Q: A histidine sits on one of the strands at the binding site of the target, an HPr-rel-A system PqqD family protein from Pseudomonadota. The binder is a 63-residue minibinder.

Target sequence: MALPRFSALPASALKRVSLGGLEAIYHVPSGITHLLAEPVPDLLDALAQLPPGESVTPAQVLALVAERFDIVGDEPGEAPEAVVAERLAELGALGLVVIARDA

Starting binder: SRRRFRLPHGKLIVSFDPDPRLLAAALRRLFAANPEAKQRFREENPGMTIEEYARQIIAELLS

This is the structural model for those sequences.
């Protein structure tokens, strides 16, 4: 089993409103609202930059974020890819990103 | 100059039905956990209560 990959939802599936350090999201298919603290919206934005249908690993998501941001950790020796992977999995469980698996 | 991306630890997502009272409650919880977000809210929205803001946001989300 390869590492999970993630891709963005279609733009029409989400309604997003920025709240200055937070973001409110309405997930149109489920009718559920989510309030996201920084930097979670930036993960959604990183996936949304990809060509439609393209999926990436958590390490690749981190690389995309690193193109525009300085990555700051809270703990010495932490594994940045694992932190990002855990958050992406949570977003996938909520239906806010698509989880893809290799055939 | 580059913006900073702080690794996403901890409780960062709250989910609820699109109801202004539930959004207001969720905002209070996240502001308590994220004081910088609370300060930005105050600076960007002087004189607005969390309840007024929540009603505007839900209306916008559902529009």
């Amino acid at each position: 089993m390869a590492l999970p990959r993630f891709s963005a939802l279609p733009a029409s599936a989400l309604k997003r409103v920025s709240l200055g350090g937070l973001e409110a999201i309405y997930h149109v298919p489920s009718g559920i609202t989510h309030l996201l603290a920084e930097p979670v919206p930036d993960l959604l934005d990183a996936l949304a930059q990809l060509p439609p249908g393209e999926s990436v690993t958590p390490a690749q998501v981190l690389a995309l974020v690193a193109e525009r941001f300085d990555i700051v950790g809270d703990e010495p020796g932490e594994a940045p890819e694992a932190v990002v992977a855990e958050r992406l999995a949570e977003l996938g469980a909520l239906g806010l990103v698509v989880i893809a698996r290799d055939a | 100059s580059r913006r900073r991306f702080r690794l996403p630890h901890g409780k960062l997502i709250v989910s609820f039905d699109p109801d202004p009272r539930l959004l207001a409650a969720a905002l209070r919880r996240l502001f308590a956990a994220n004081p910088e977000a609370k300060q930005r809210f105050r600076e960007e929205n002087p004189g607005m209560t969390i309840e007024e803001y929540a009603r505007q946001i839900i209306a916008e989300l559902l529009s």

How does the binder meet that histidine, H34, and its surroundings?

A: One binder strand pairs with the target strand carrying H34, another pairs with the target's D70 and V72, and the binder's helices cover the region around the target's L19 and L35. Every structure and binding change here comes from a prediction model, with nothing measured. Each candidate is compared with the incumbent, the best design so far.

Q: The binder's I57, in its third helix, rests on the target's V17 and L19. Should I expect I to E at position 57 to leave binding intact or change it?

A: Change it, for the worse, the prediction says. E57 keeps L19, but both it and the binder's E60 lose V17. A charge probably sits poorly on this greasy patch.

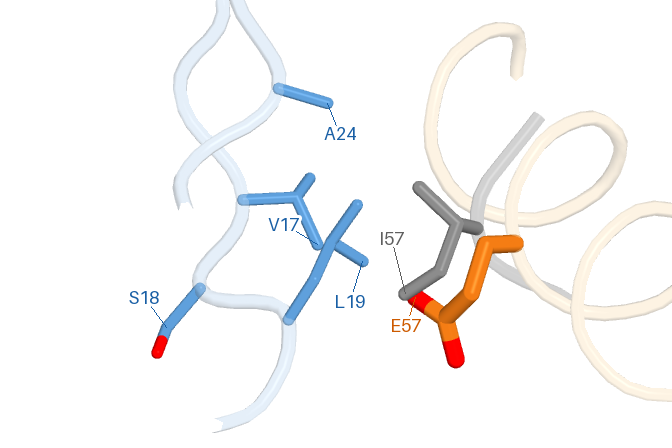
I to E at position 57 near the target's V17 and L19, with the old side chain gray, the new one orange and target residues blue. Here and below, any dashes link polar atoms that lie close in one sampled model; the text follows the consensus of the predictions, so the two can differ.

Q: The binder's loop residue L12 lies against the target's A37, V40 and R87. Does L to G at position 12 weaken or strengthen the association?

A: Weakens it, in the model. Only the backbone hydrogen bond to A37 survives, and the binder's G10 loses its bond to R87. The leucine likely both fills space and steadies the loop.

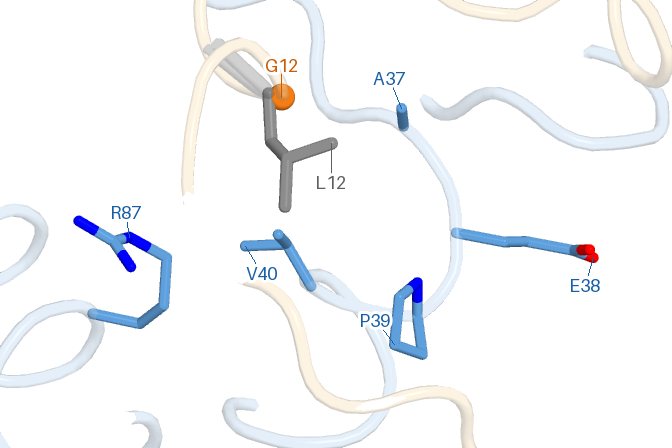
L to G at position 12, with the target's A37, V40 and R87.

Q: F16, on the binder's second strand, covers the target's T33, H34 and L35. F to I at position 16: keep or toss?

A: Toss; predicted binding worsens sharply. I16 retains T33, backbone bond included, but misses H34 and L35. A branched side chain seems a poor substitute for the flat ring.

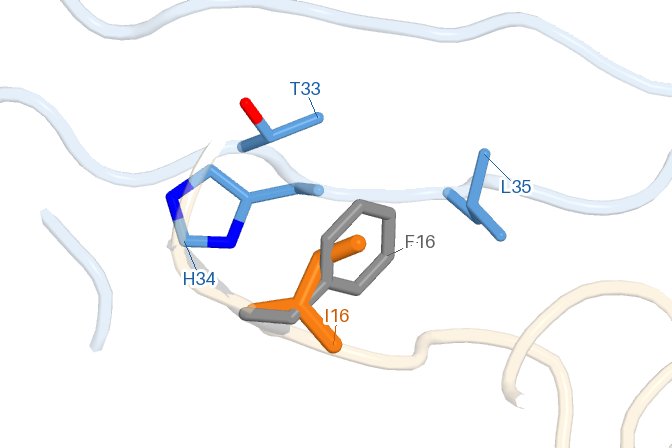
F to I at position 16, beside the target's T33, H34 and L35.

Q: The binder's loop residue L7 contacts the target's I71, G73, E78 and P80, and its backbone bonds to V72. If L to R at position 7 were built, would it beat the incumbent?

A: Probably not; it is predicted to fall short. R7 loses all of those and only grazes the target's P39, while the binder's H9 loses its bond to E78. The long, charged side chain apparently dislodges the loop.

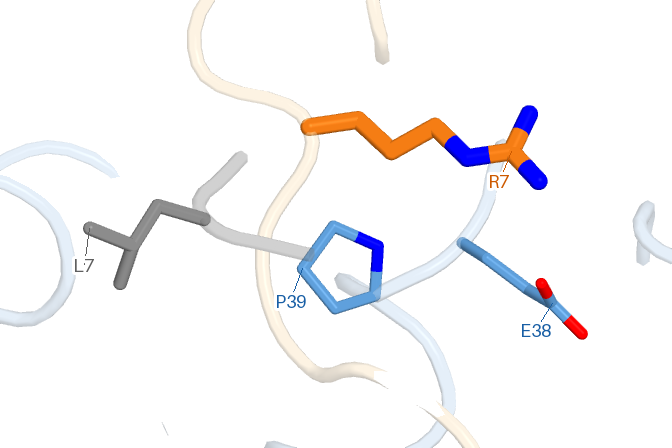
L to R at position 7 near the target's E38 and P39, with the old binder laid onto the new pose.

Q: I13, on the binder's second strand, nestles among the target's L36, V40, E90, L91 and L94. Does I to V at position 13 weaken or strengthen binding?

A: Weakens, as computed. V13 reaches L36 and L94 but not the rest, and the salt bridge from the binder's R40 to the target's E38 disappears. Being a carbon shorter, valine probably underfills this mostly hydrophobic pocket.

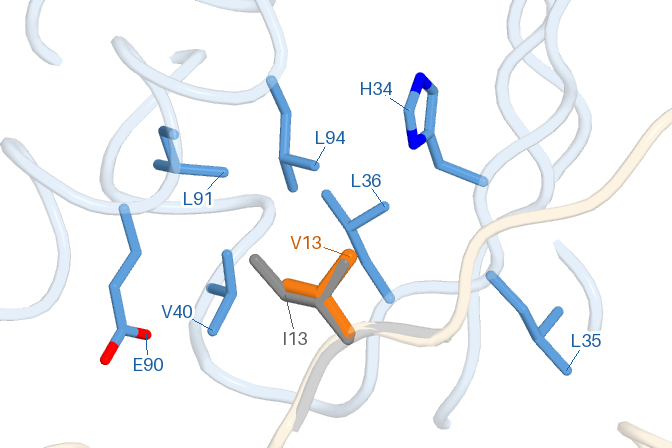
I to V at position 13, among the target's L36, V40, E90, L91 and L94.

Q: R4, on the binder's first strand, leans on the target's V72. Is the binder improved by R to Q at position 4?

A: It appears not; predicted binding hardly changes, so the incumbent stays. Q4 leans on V72 just as well, suggesting that the charge contributes little.

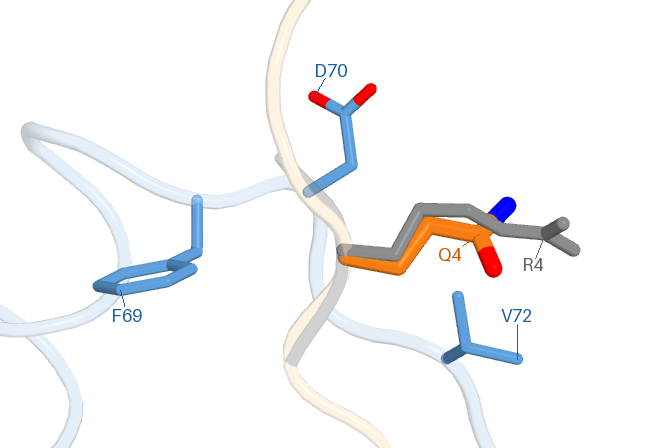
R to Q at position 4, with the target's F69, D70 and V72.

Q: Next door, the binder's F5 sits among the target's P39, D42, L43, V65, F69 and I71, with backbone bonds to D70 and V72. Should I expect N in place of F at position 5 to change binding?

A: Yes, for the worse, by prediction. Of those contacts, N5 keeps only the bond to V72, and the binder's L7 slips off the target's G73 and E78. A small polar side chain presumably leaves this largely nonpolar pocket empty.

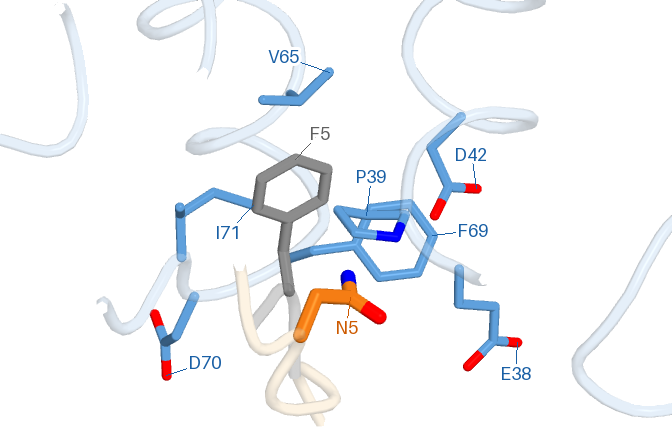
F to N at position 5, near the target's P39, V65, F69 and I71.

Q: S15, on the binder's second strand, touches the target's H34 and hydrogen-bonds to it. Does S to I at position 15 weaken or strengthen the association?

A: Weakens it greatly, in the prediction. I15 touches the target's I32 and H34, but the hydrogen bond is gone, and the binder's P18 leaves the target's Y26. Extra hydrophobic contact apparently cannot replace a small hydroxyl.

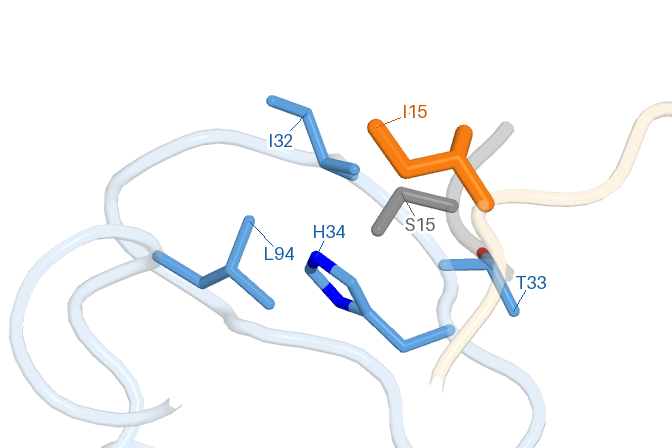
S to I at position 15, beside the target's I32 and H34.

Q: For the same serine, bonded to the target's H34, what about S to H at position 15: keep or toss?

A: Toss; modelled binding is far worse. H15 touches H34 without bonding to it. Polarity alone seems insufficient, and serine's short reach may be what positions the bond.

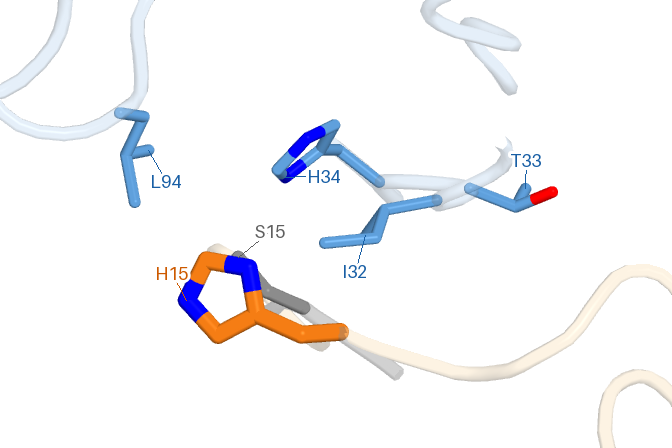
S to H at position 15, with the target's I32, T33 and H34.

Q: Back at the binder's L12, against the target's A37, V40 and R87, would L to A at position 12 beat the incumbent if built?

A: Probably not; the model puts it behind. Like glycine, A12 keeps just the backbone bond to A37, and the binder's G10 again lets go of R87. A methyl group looks too short to fill the space.

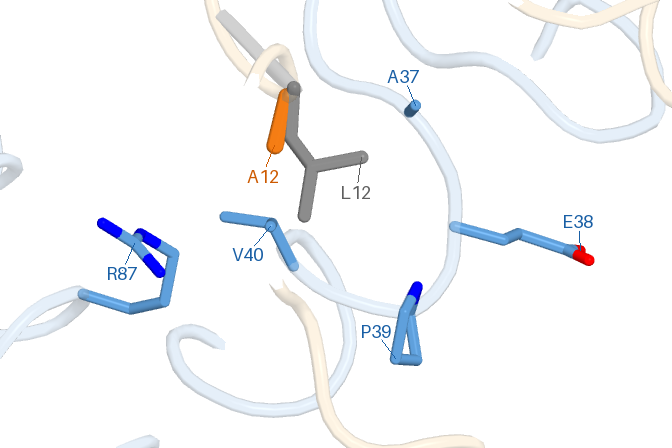
L to A at position 12, with the target's A37, V40 and R87.

Q: The binder's F5 fills the pocket lined by the target's P39, L43, V65 and F69. Does F to Y at position 5 weaken or strengthen binding?

A: Weakens, by prediction. Y5 keeps most contacts and adds a hydrogen bond to the backbone of P39, but loses L43. The pocket seems to prefer a ring without a polar tip.

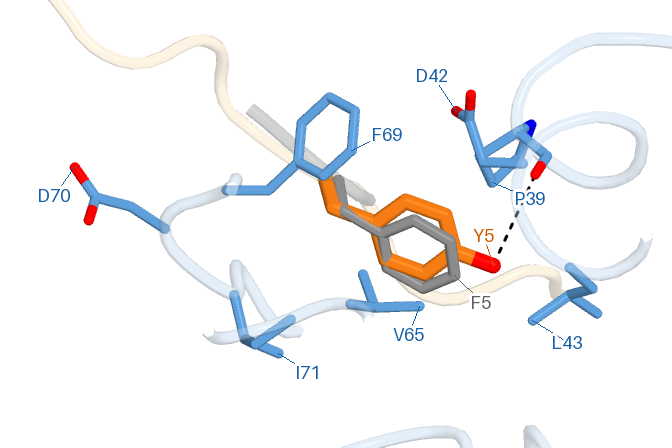
F to Y at position 5, among the target's P39, D42, L43, V65 and F69.

Q: Is the binder improved by L to V at position 12, where the leucine spans the target's A37, V40 and R87?

A: It appears not; computed binding worsens. V12 keeps V40 and the backbone bond to A37 but falls short of R87, and the binder's I13 loses the target's E90. As with glycine and alanine, the likely problem is reach.

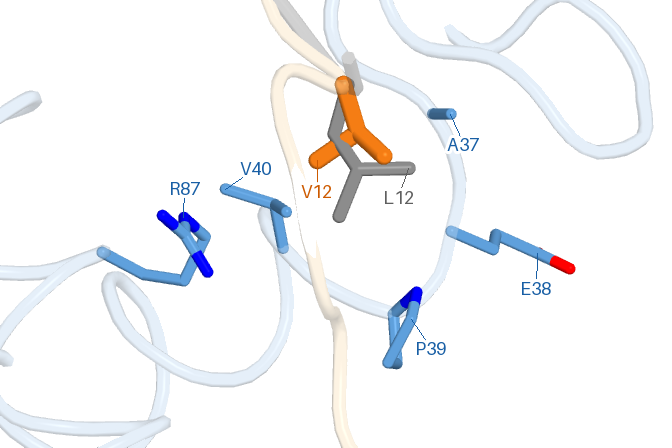
L to V at position 12, near the target's A37, V40 and R87.

Q: The binder's F16 lies across the target's T33, H34 and L35. Should I expect F to W at position 16 to leave binding intact?

A: No, expect a large change for the worse. W16 keeps the same partners, while the binder's P18 loses the target's Y26. The bigger ring may disturb its surroundings, though the contacts hardly explain so large a drop.

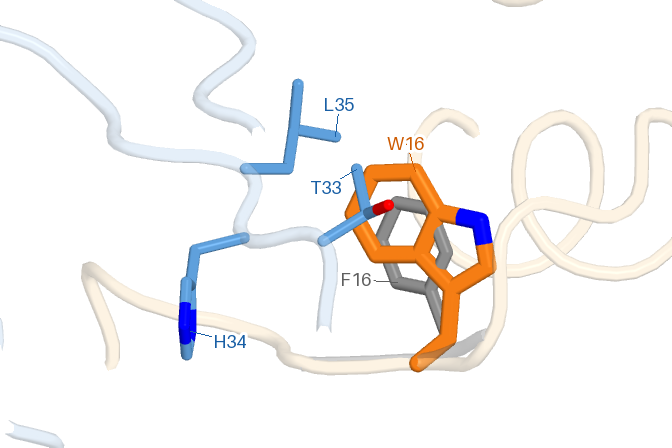
F to W at position 16, against the target's T33, H34 and L35.

Q: Does F to G at position 16, removing that ring from the target's T33, H34 and L35, weaken or strengthen the association?

A: Weakens it in the model, though less than isoleucine or tryptophan does. G16 keeps only the backbone bond to T33, and the binder's P18 again loses the target's Y26. Perhaps a gap costs less here than a badly fitting side chain.

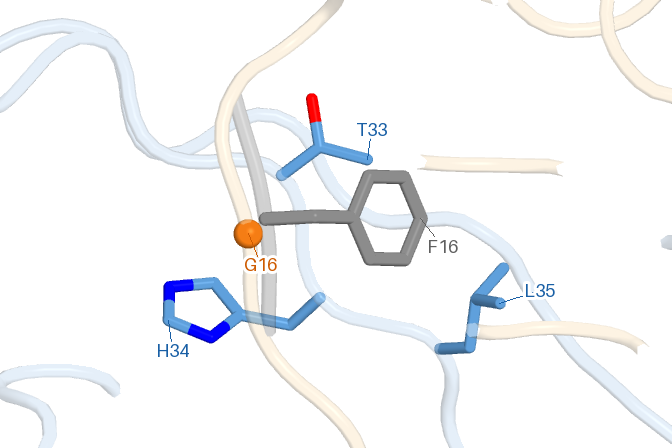
F to G at position 16, with the target's T33, H34 and L35.

Q: Returning to the binder's I57, on the target's V17 and L19, I to T at position 57: keep or toss?

A: Keep; predicted binding improves greatly, and this candidate becomes the incumbent. T57 holds both partners, while the binder's A26 gains the target's L35 and its R2 gains the target's R68. That last contact also appears in losing candidates, so it explains little. Threonine is smaller but still branched and, unlike glutamate, uncharged, which may let the helices settle better. The contacts do not fully account for the gain.

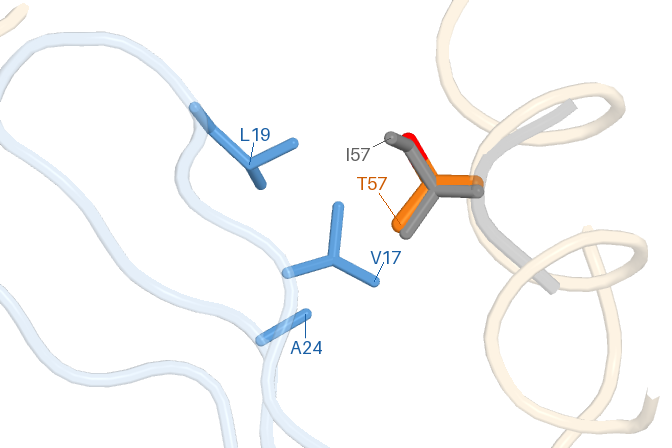
I to T at position 57, near the target's V17, L19 and A24.

Q: With T57 carried forward, the binder's S15 still bonds to the target's H34. If S to Q at position 15 were built, would it beat the incumbent?

A: Probably not; it is predicted to fall far short. Q15 touches the target's I32 and H34 without the hydrogen bond, and the binder's L12 and P18 lose the target's R87 and Y26, respectively. Isoleucine, histidine and glutamine all forfeit that bond, suggesting that it matters and that larger side chains fit badly.

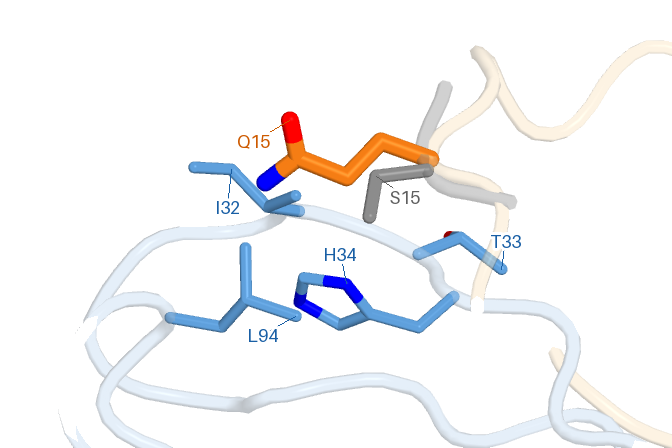
S to Q at position 15, beside the target's I32 and H34.

Q: L27, in the binder's first helix, touches the target's L35. Does L to M at position 27 weaken or strengthen binding?

A: Strengthens, as modelled, making this the new incumbent. M27 keeps L35 and extends to the target's L19 and L22. The binder's F41 and N45 also meet L19, though its Y53 leaves that residue and its I13 loses the target's V40. Methionine's long, flexible chain probably suits this spread of leucines.

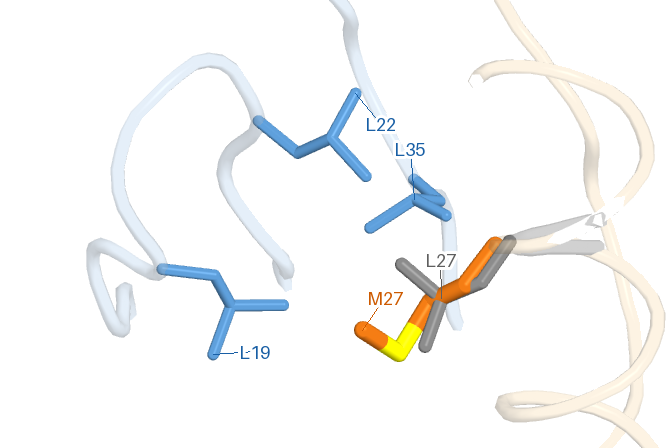
L to M at position 27, among the target's L19, L22 and L35.

Q: In the same helix, the binder's L23 also touches the target's L35. Is the incumbent, now carrying T57 and M27, improved by L to Y at position 23?

A: It appears not; predicted binding worsens. Y23 keeps L35 and adds the target's A24, but the binder's M27 loses L19 and L22, and its A26 loses L35. The bulky ring may shift the helix out of its fit.

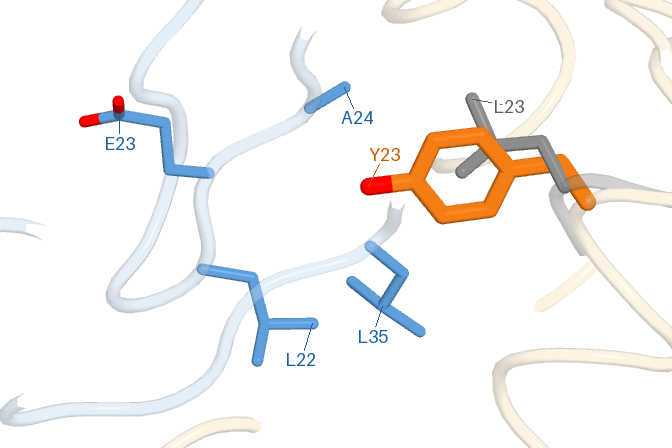
L to Y at position 23, near the target's L22, A24 and L35.

Q: Which design is best overall?

A: The one combining I to T at position 57 with L to M at position 27. It is predicted to bind far better than the start, with a confidently modelled interface.

Final binder: SRRRFRLPHGKLIVSFDPDPRLLAAAMRRLFAANPEAKQRFREENPGMTIEEYARQTIAELLS

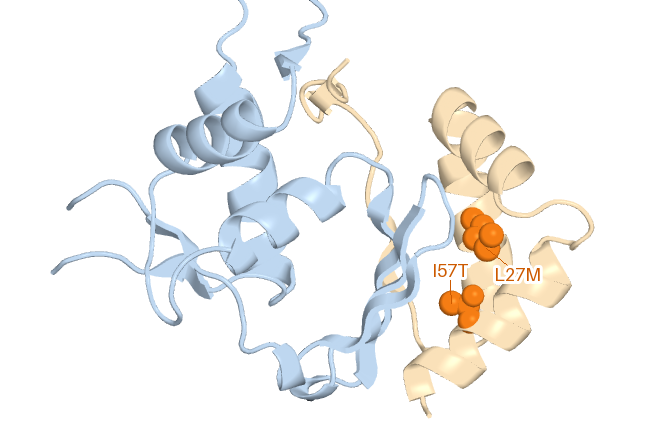
The final complex, with the target pale blue, the binder pale orange and the side chains that differ from the start as orange spheres.

Q: What does this target want from a binder?

A: The predictions favor backbone pairing along the target's T33 to A37 and D70 to V72, supported by closely fitted side chains. On the binder, that means phenylalanine at 5 for the pocket around the target's V65 and F69, leucines at 7 and 12 to hold the loop, and isoleucine at 13 against the target's L91 and L94. Serine at 15 bonds to the target's H34, and phenylalanine at 16 lies beside it. Over the target's V17, L19, L22 and L35, the favored binder residues are threonine at 57, methionine at 27 and leucine at 23. Position 4 tolerates glutamine.

The predictions disfavor charge at binder positions 7 and 57, polar groups at 5, shorter side chains at 12 and 13, and a bulky ring at 23. The steepest expected losses come from enlarging S15 or giving position 16 a branched or oversized side chain.